Antibody Fv variants against a Burkholderiaceae DUF1488 domain-containing protein

This site on a DUF1488 domain-containing protein from Burkholderiaceae mixes aromatic rings, glycines and charged side chains, mostly along beta strands. A binder has to cover nonpolar surface while finding partners for the polar groups it takes out of water. All structures and binding effects described here are computed, and none is measured.

Target sequence: MADTIEGIWVVHLDGHEAVKFGIKVDSVHHFCVVSKKVLHELSPSGGHKSDLVQEFEQHRELIYEKAAAAIRGGLRGEPLQLNAEVFAS

Starting Fv: VH: EVQLVQSGAEVKKPGESLKISCKGSGYTFTSSFIGWVRQMPGKGLEWMGLIDVHDSLTEYSPSFQGQVTISADKSITTAYLQWSSLKASDTAMYYCARNDFWSPQFFPSWGQGTLVTVSS VL: DIVMTQTPLSSPVTLGQPASISCRSSQSLRYSDGKYLLSWLQQRPGQPPRLLIYEASKRYSGVPDRFSGSGAGTDFTLKISRVEAEDVGVYYCMQIRFLPVTFGGGTKVEIK

Predicted structure:
């Protein structure tokens, strides 16, 4: 089974928007969350960037690459928190 | 073969509490979003909210925020909808619906409904 | 909240004739290229809702091919090519693109 991202849902965590999603890495399921703030840092806002799902999809491959590397490198959590450090490396 | 079996009909008085259930089978319960839908007599469908069973995160429609509590018990594969103090306007049919976290978003599975009647 | 406007409110049809139900959303329901998170539900008298169509045009498993969905952006249509007696009920469009999920007001299909 190929590794992939599935289950992309916009949620609210402590009053802030975030994207919750699933990722399969080495046939293991992980539940992840990435904040609106982190997503905006990946693609500085244009006037029409109010749609978090579109913003997430624009960076889908990068998000998979960095999340998978972090998971293989020992990132843990339920759900996994994909903070700015995950994308800085 | 996904099945959602809801608890039986309820007849209550205003001010009473109530907790109704939606028991799932035929799928991995912990990979579920479970939504609750209200249908008032003779009216259409209204989304109340959902729970991500994996981490118990809930999202409520604004008109239902603070009015009901959505919860789940993983050990018995059951989601709940509860009121601390029922009103006559809570008289309705209540449905649960399920979407697998790993599937597209379409809520293919629906429970049979629980009729709640609240009258003085 | 996304407003879903459904027309007509009632669709009396002769057996074997087509029916067409429209649904308009207050914002685009586009999720990705070619995908719109719009479903159609059927509710027969006294029964729970049943999924017919998802992603605007995909027929769910076990749904007869006389049901078809189409549309894009904000405008969506459910068609029943030849109405049968078992098709009597209320039909709802349902958008899942934005939380909270919202429904159209329903269209009653009945035999005249």
């Amino acid at each position: 089974m190929a590794d992939t991202i599935e289950g992309i849902w916009v949620v609210h965590l402590d009053g802030h928007e975030a994207v919750k999603f699933g990722i399969k890495v080495d046939s293991v399921h992980h539940f992840c969350v990435v904040s609106k703030k982190v997503l905006h840092e990946l693609s500085p806002s244009g006037g029409h960037k109010s749609d978090l799902v579109q913003e997430f999809e624009q960076h889908r491959e990068l998000i998979y690459e960095k999340a998978a590397a972090a998971i293989r490198g020992g990132l843990r959590g339920e759900p996994l928190q994909l903070n700015a450090e995950v994308f800085a490396s | 073969e996904v099945q959602l079996v809801q608890s039986g009909a309820e007849v209550k008085k205003p001010g009473e509490s109530l907790k109704i259930s939606c028991k799932g089978s035929g799928y991995t319960f912990t990979s579920s979003f479970i939504g609750w839908v209200r249908q008032m007599p003779g009216k259409g469908l209204e989304w109340m909210g959902l729970i991500d069973v994996h981490d118990s995160l809930t999202e409520y429609s604004p008109s239902f925020q603070g009015q009901v509590t959505i919860s789940a018990d993983k050990s018995i594969t059951t989601a709940y909808l509860q009121w601390s103090s029922l009103k006559a306007s809570d008289t309705a049919m209540y449905y649960c619906a399920r979407n697998d976290f790993w599937s597209p978003q379409f809520f293919p599975s629906w429970g049979q409904g629980t009729l709640v009647t609240v009258s003085s | 909240d996304i407003v879903m406007t459904q027309t007509p409110l009632s669709s009396p049809v002769t057996l074997g004739q087509p029916a067409s139900i429209s649904c308009r959303s207050s914002q685009s329901l586009r999720y990705s290229d070619g995908k719109y998170l719009l479903s159609w539900l059927q509710q027969r008298p006294g029964q729970p809702p049943r999924l017919l169509i998802y992603e605007a045009s995909k027929r769910y498993s076990g749904v007869p091919d006389r049901f078809s969905g189409s549309g894009a952006g904000t405008d969506f249509t459910l068609k029943i090519s030849r109405v049968e007696a078992e098709d009597v009920g209320v039909y709802y469009c349902m958008q899942i693109r934005f939380l909270p999920v919202t429904f159209g007001g329903g269209t009653k299909v009945e035999i005249k």

Numbering runs sequentially along each chain. Each candidate is built on the current lead, initially the starting Fv, and compared with it.

The first candidate carries heavy-chain p.Ser31Asp, at a CDR-H1 serine with no steady target contact. Predicted binding is essentially unchanged, and the serine stays. The aspartate finds no partner either, which probably explains the indifference.

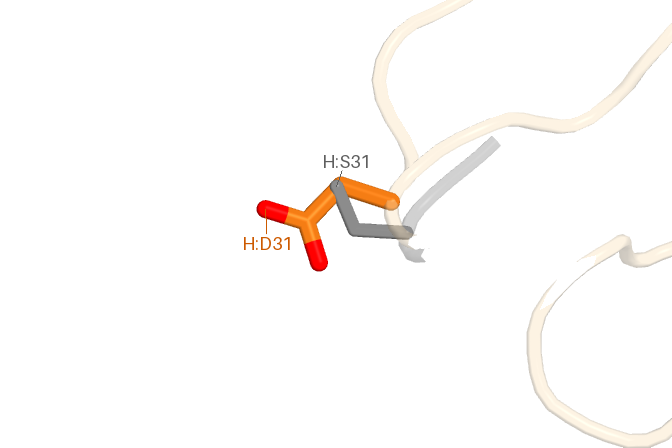
Heavy-chain p.Ser31Asp, with the old side chain gray and the new one orange; target residues, blue in close-ups, are too distant to appear here. Here and below, any dashes link polar atoms that lie close in one sampled model; some don't hold up in repeat predictions, and the text doesn't count them.

Heavy-chain p.Leu57Asn replaces a CDR-H2 leucine lying against target Val11 and Leu13. Predicted affinity rises, and this becomes the current lead. Asn57 still touches Leu13 and hydrogen-bonds to the backbone of target His12, a likely source of the gain, since a leucine side chain cannot do so. Light-chain Ser32 also comes into contact with target Glu57.

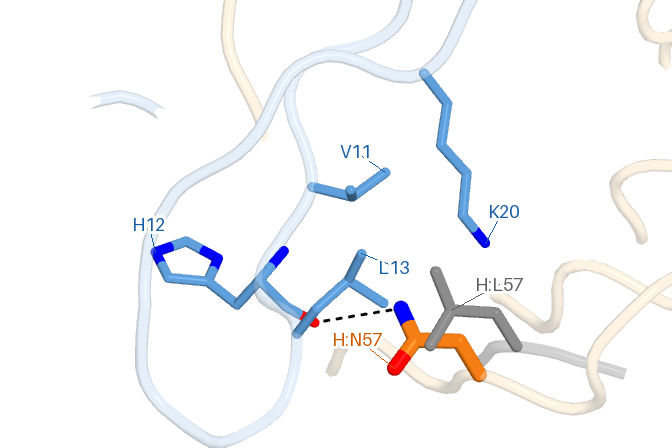
Heavy-chain p.Leu57Asn with target Val11, His12, Leu13 and Lys20.

In CDR-H3, heavy-chain p.Trp102Ser removes an indole that covers target Glu6, Gly22, Ile23, His29, His30 and Phe31. The candidate is expected to be a far weaker binder and is dropped. No reliable bound arrangement emerges; serine is presumably too small to cover this patch.

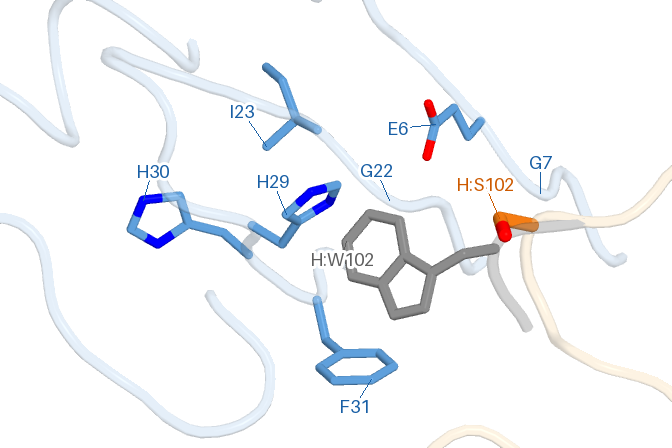
Heavy-chain p.Trp102Ser, overlaid on the lead's pose, with target Glu6, Gly22, His29 and Phe31.

Light-chain p.Ser32Ile alters the CDR-L1 serine touching target Glu57. Predicted binding is improved, and the change is kept. Ile32 meets the same glutamate, perhaps with more packing surface. However, light-chain Asp33 now sits near the like charge of Glu57, so the contacts do not clearly explain the gain.

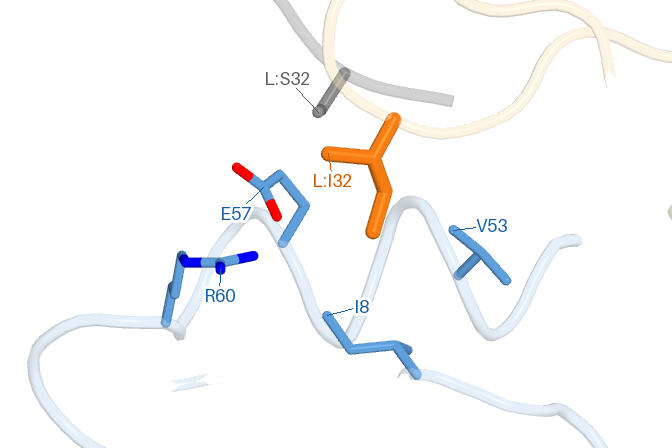
Light-chain p.Ser32Ile with target Ile8, Val53, Glu57 and Arg60.

Heavy-chain p.Phe101Pro replaces a CDR-H3 ring nestled among target Gly7, Trp9, Lys20, Phe21, Gly22 and Phe31. It is predicted to impair binding, so phenylalanine stays. Proline reaches only Phe31, and heavy-chain Trp102 loses target Glu6. Lost packing is the likely cause, possibly compounded by proline's restricted backbone.

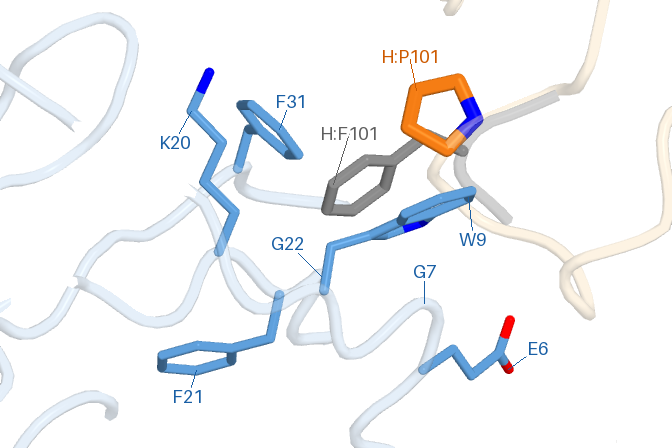
Heavy-chain p.Phe101Pro with target Trp9, Lys20, Phe21 and Phe31.

The next candidate combines heavy-chain p.His54Met and p.Trp102His with light-chain p.Ile32Gly. His54, in CDR-H2, touches target Phe31 and hydrogen-bonds to target Glu78; Trp102 covers the patch around target Gly22, and Ile32 meets target Glu57. Predicted affinity falls sharply, and the lead stands. The Fv cannot be placed with confidence, and no single change can be blamed.

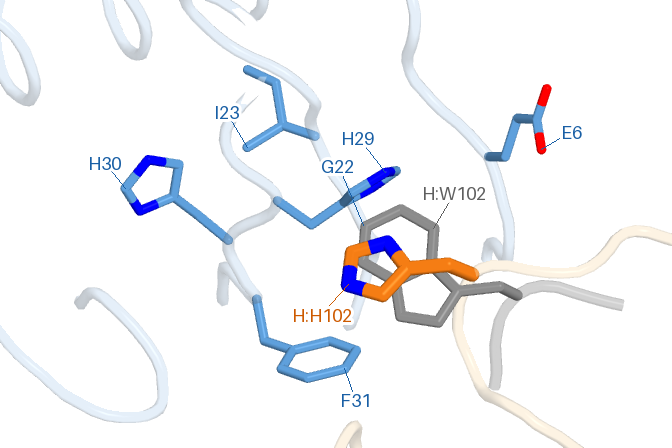
Heavy-chain p.Trp102His with target Gly22, Ile23, His29 and Phe31.

Heavy-chain p.Trp102His now accompanies light-chain p.Ile32Glu and p.Arg97Tyr. Trp102 and Ile32 have the contacts just described, while Arg97, in CDR-L3, forms a salt bridge with target Asp51 and touches Val53. Predicted binding is greatly reduced, and nothing is kept. The pose is uncertain, but a smaller ring, a lost salt bridge and an acid near target Glu57 could each contribute.

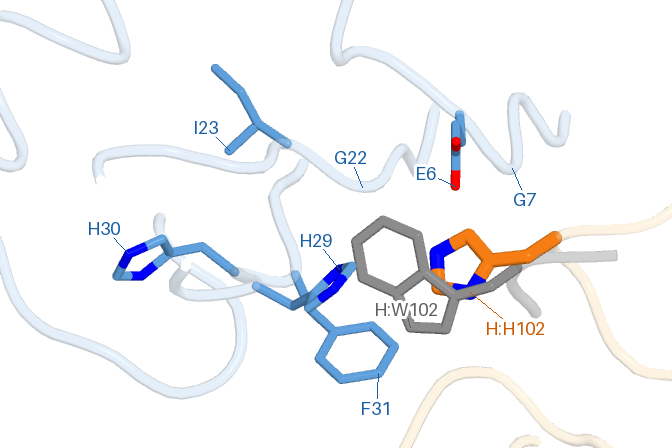
Heavy-chain p.Trp102His, overlaid on the lead's pose, with target Glu6, Gly22, His29 and Phe31.

Heavy-chain p.Ser31Asp and p.Trp102Phe come together, at a serine that grazes target Phe31 and the indole spanning the Gly22 patch. The candidate is expected to be a stronger binder and becomes the current lead. Asp31 remains peripheral, while Phe102 rests on target Gly22, His29 and Phe31. Heavy-chain Phe101 leaves Gly22 but gains a backbone hydrogen bond to target Trp9. The smaller, nonpolar ring may let the loop settle better: p.Ser31Asp alone is neutral in the starting Fv, though neither change is isolated in this background.

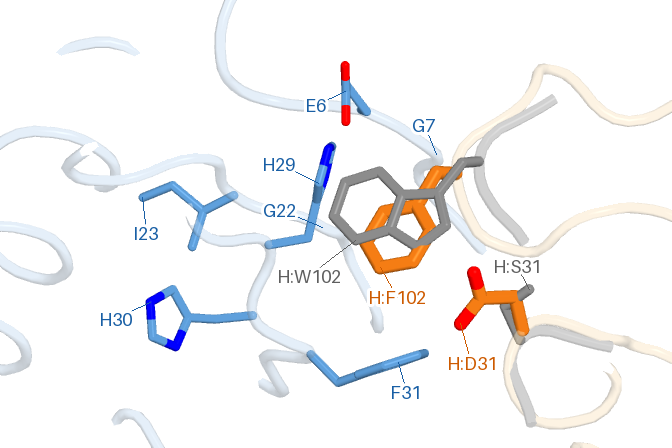
Heavy-chain p.Trp102Phe and p.Ser31Asp with target Gly22, His29 and Phe31.

Another candidate groups heavy-chain p.Phe33Ile, p.Asp55Glu and p.Asn99Tyr. Phe33 lies against target Trp9, which Asn99 only brushes, and Asp55 pairs with target Lys20 and touches Pro79. It is far inferior by the score and is set aside. Tyr99 reaches Trp9 and Glu55 keeps both partners, but Ile33 has no steady contact. Among other shifts, heavy-chain Phe101 loses its packing and hydrogen bond with Trp9. Disruption around that indole is a plausible cause, though the three effects cannot be separated.

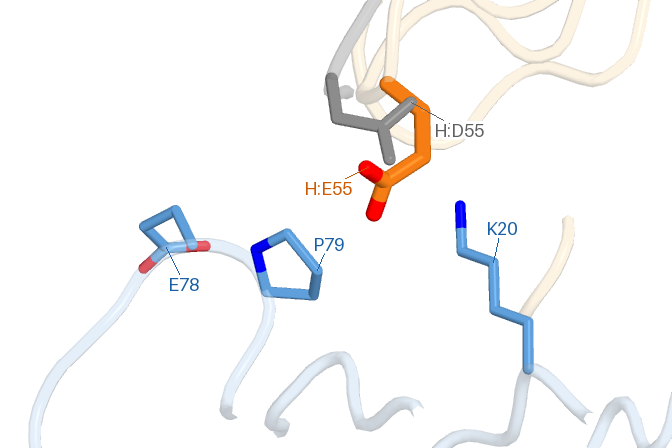
Heavy-chain p.Asp55Glu with target Lys20, Glu78 and Pro79.

Heavy-chain p.Asn57Asp, p.Asn99Met and p.Phe107Ile follow. Asn57 engages target His12 and Leu13, Asn99 brushes Trp9, and Phe107 has no steady contact in this lead. Predicted affinity rises, and all three are carried forward. Asp57 trades the old contacts for a salt bridge with target Lys20, Met99 settles against Trp9, and Ile107 remains disengaged. The close approach of light-chain Asp33 to target Glu57 also disappears. Either packing or charge pairing could account for the gain.

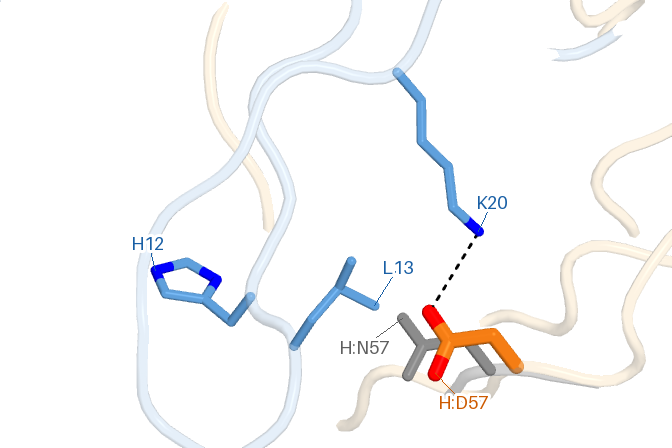
Heavy-chain p.Asn57Asp with target His12, Leu13 and Lys20.

Heavy-chain p.Phe102Thr replaces the ring now touching target Glu6, Gly22, His29 and Phe31. The change is predicted to impair binding severely and is discarded. There is no dependable pose to inspect, but as with serine, a short polar side chain probably cannot stand in for an aromatic face.

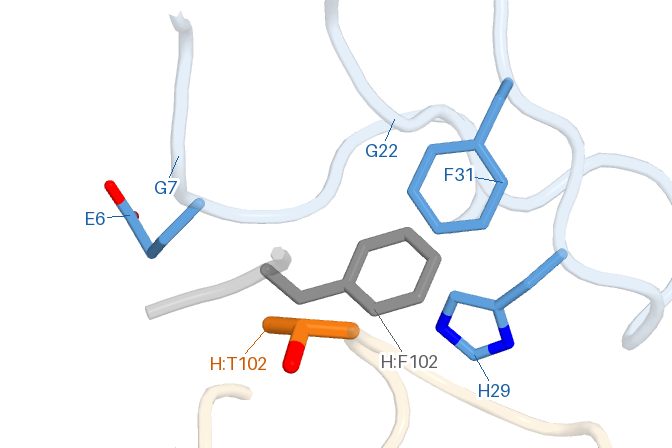
Heavy-chain p.Phe102Thr with target Glu6, Gly22, His29 and Phe31.

Heavy-chain p.Met99Asn reverts the CDR-H3 methionine lying on target Trp9. Predicted affinity falls steeply, so methionine stays. Asparagine again only skims the indole. This single change shows that Met99 matters in the current lead, probably because its longer, flexible, nonpolar side chain fits against the ring.

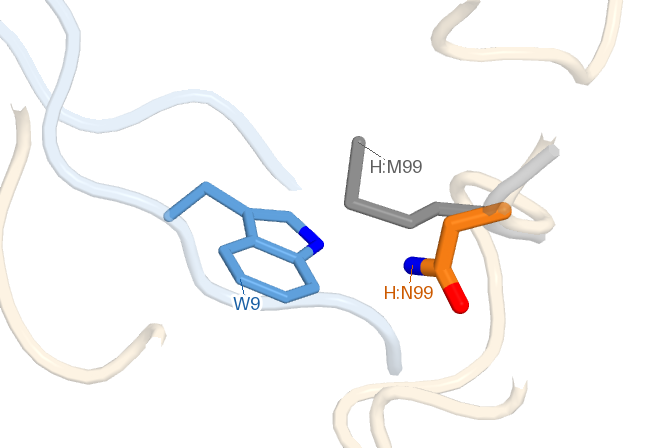
Heavy-chain p.Met99Asn with target Trp9.

Heavy-chain p.Asp31Tyr, p.Asp100Ser and p.Pro104Leu are made together. Asp31 grazes target Phe31, Asp100 grazes Trp9, and Pro104 sits against target Gly7 and Trp9. The candidate is expected to be a much weaker binder, and the lead holds. Without a trustworthy pose, contacts cannot explain the loss; an altered CDR-H3 shape is one possibility.

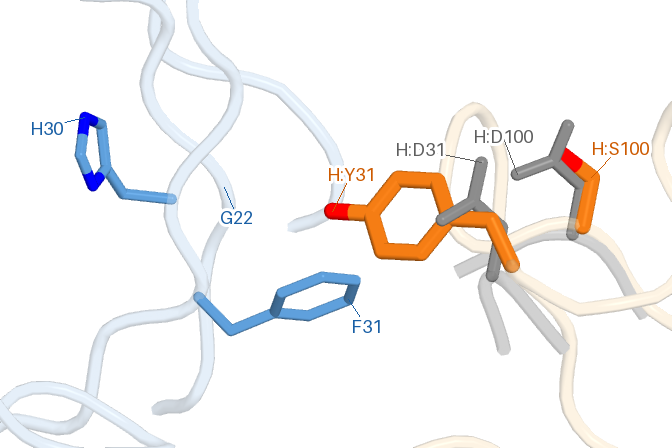
Heavy-chain p.Asp31Tyr and p.Asp100Ser, overlaid on the lead's pose, with target Gly22, His30 and Phe31.

Heavy-chain p.His54Ser and p.Phe102Trp join light-chain p.Ile32Ser. His54 contacts target Phe31 and Glu78, Phe102 covers the Gly22 patch, and Ile32 now touches target Ile8, Val53 and Glu57. Predicted binding is greatly reduced, and none is retained. The bound geometry is unresolved. Trp102 and Ser32 both occur in the starting Fv, which casts suspicion on Ser54, but the two reversions may also cost something.

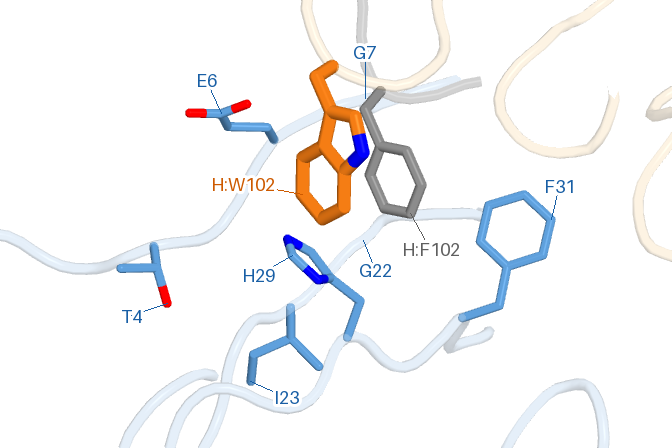
Heavy-chain p.Phe102Trp with target Glu6, Gly22, Ile23, His29 and Phe31.

Heavy-chain p.Glu59Gln and p.Phe102Lys are combined with light-chain p.Arg97Ile. Glu59 hydrogen-bonds to the backbone and side chain of target His12, Phe102 occupies its patch, and Arg97 pairs with target Asp51. This candidate is far inferior by the score and is dropped. It yields no convincing pose. Losing the ring or the salt bridge could be responsible, as could altered bonding to His12.

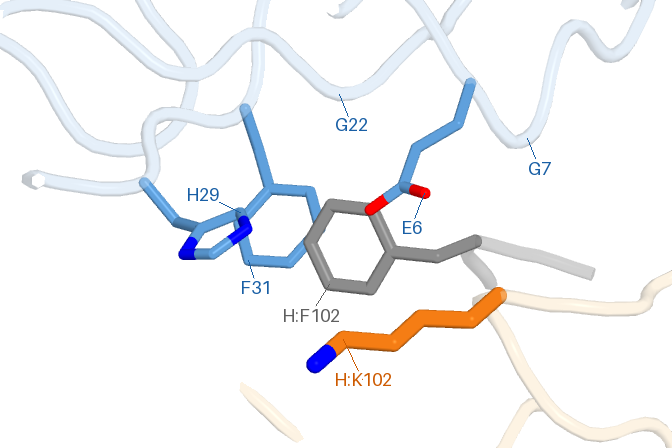
Heavy-chain p.Phe102Lys with target Glu6, Gly22, His29 and Phe31.

Heavy-chain p.Asp57Asn neutralizes an aspartate paired with target Lys20. Predicted binding is about the same, and the lead keeps aspartate. Asn57 regains the hydrogen bond to the target His12 backbone and the contact with Leu13, while heavy-chain His54 picks up a hydrogen bond to Lys20. The two polar arrangements appear to be of similar value.

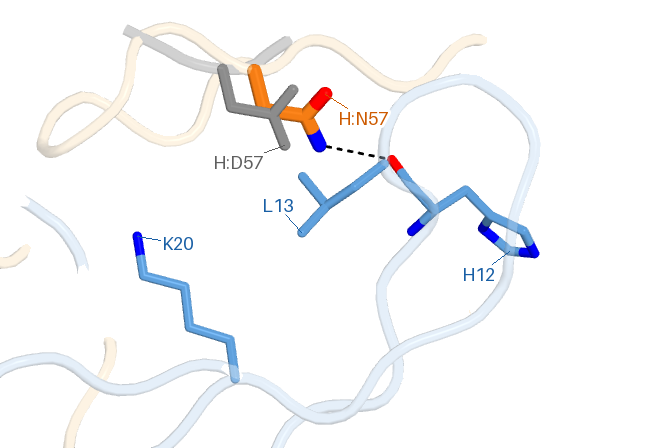
Heavy-chain p.Asp57Asn with target His12, Leu13 and Lys20.

The best design overall carries heavy-chain p.Ser31Asp, p.Leu57Asp, p.Asn99Met, p.Trp102Phe and p.Phe107Ile, plus light-chain p.Ser32Ile. It is expected to be a far stronger binder than the starting Fv, and its interface is modelled with confidence.

Final Fv: VH: EVQLVQSGAEVKKPGESLKISCKGSGYTFTDSFIGWVRQMPGKGLEWMGLIDVHDSDTEYSPSFQGQVTISADKSITTAYLQWSSLKASDTAMYYCARMDFFSPQFIPSWGQGTLVTVSS VL: DIVMTQTPLSSPVTLGQPASISCRSSQSLRYIDGKYLLSWLQQRPGQPPRLLIYEASKRYSGVPDRFSGSGAGTDFTLKISRVEAEDVGVYYCMQIRFLPVTFGGGTKVEIK

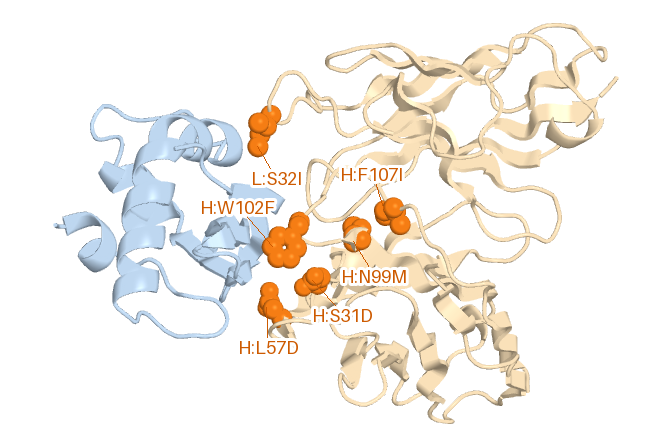
The final complex, with the target pale blue, the binder pale orange and side chains that differ from the start as orange spheres.

Against this target, the predictions favor a nonpolar heavy-chain core: methionine at 99 against target Trp9, phenylalanine at 101 spanning target Trp9 and Phe31, and an aromatic ring at 102 over target Gly22, His29 and Phe31, with phenylalanine apparently preferable to tryptophan. Heavy-chain Phe33 and Pro104 add to the packing around Trp9.

Around that core, they favor aspartate or asparagine at heavy-chain 57 and isoleucine over serine at light-chain 32. The best model also pairs heavy-chain Asp52 and Asp55 with target Lys20, heavy-chain His54 with target Glu78, heavy-chain Glu59 with target His12, and light-chain Arg97 with target Asp51, although none of these is tested alone. The predictions argue against small polar residues at heavy-chain 102, proline at 101 and asparagine at 99, and suggest caution in replacing several established contacts at once.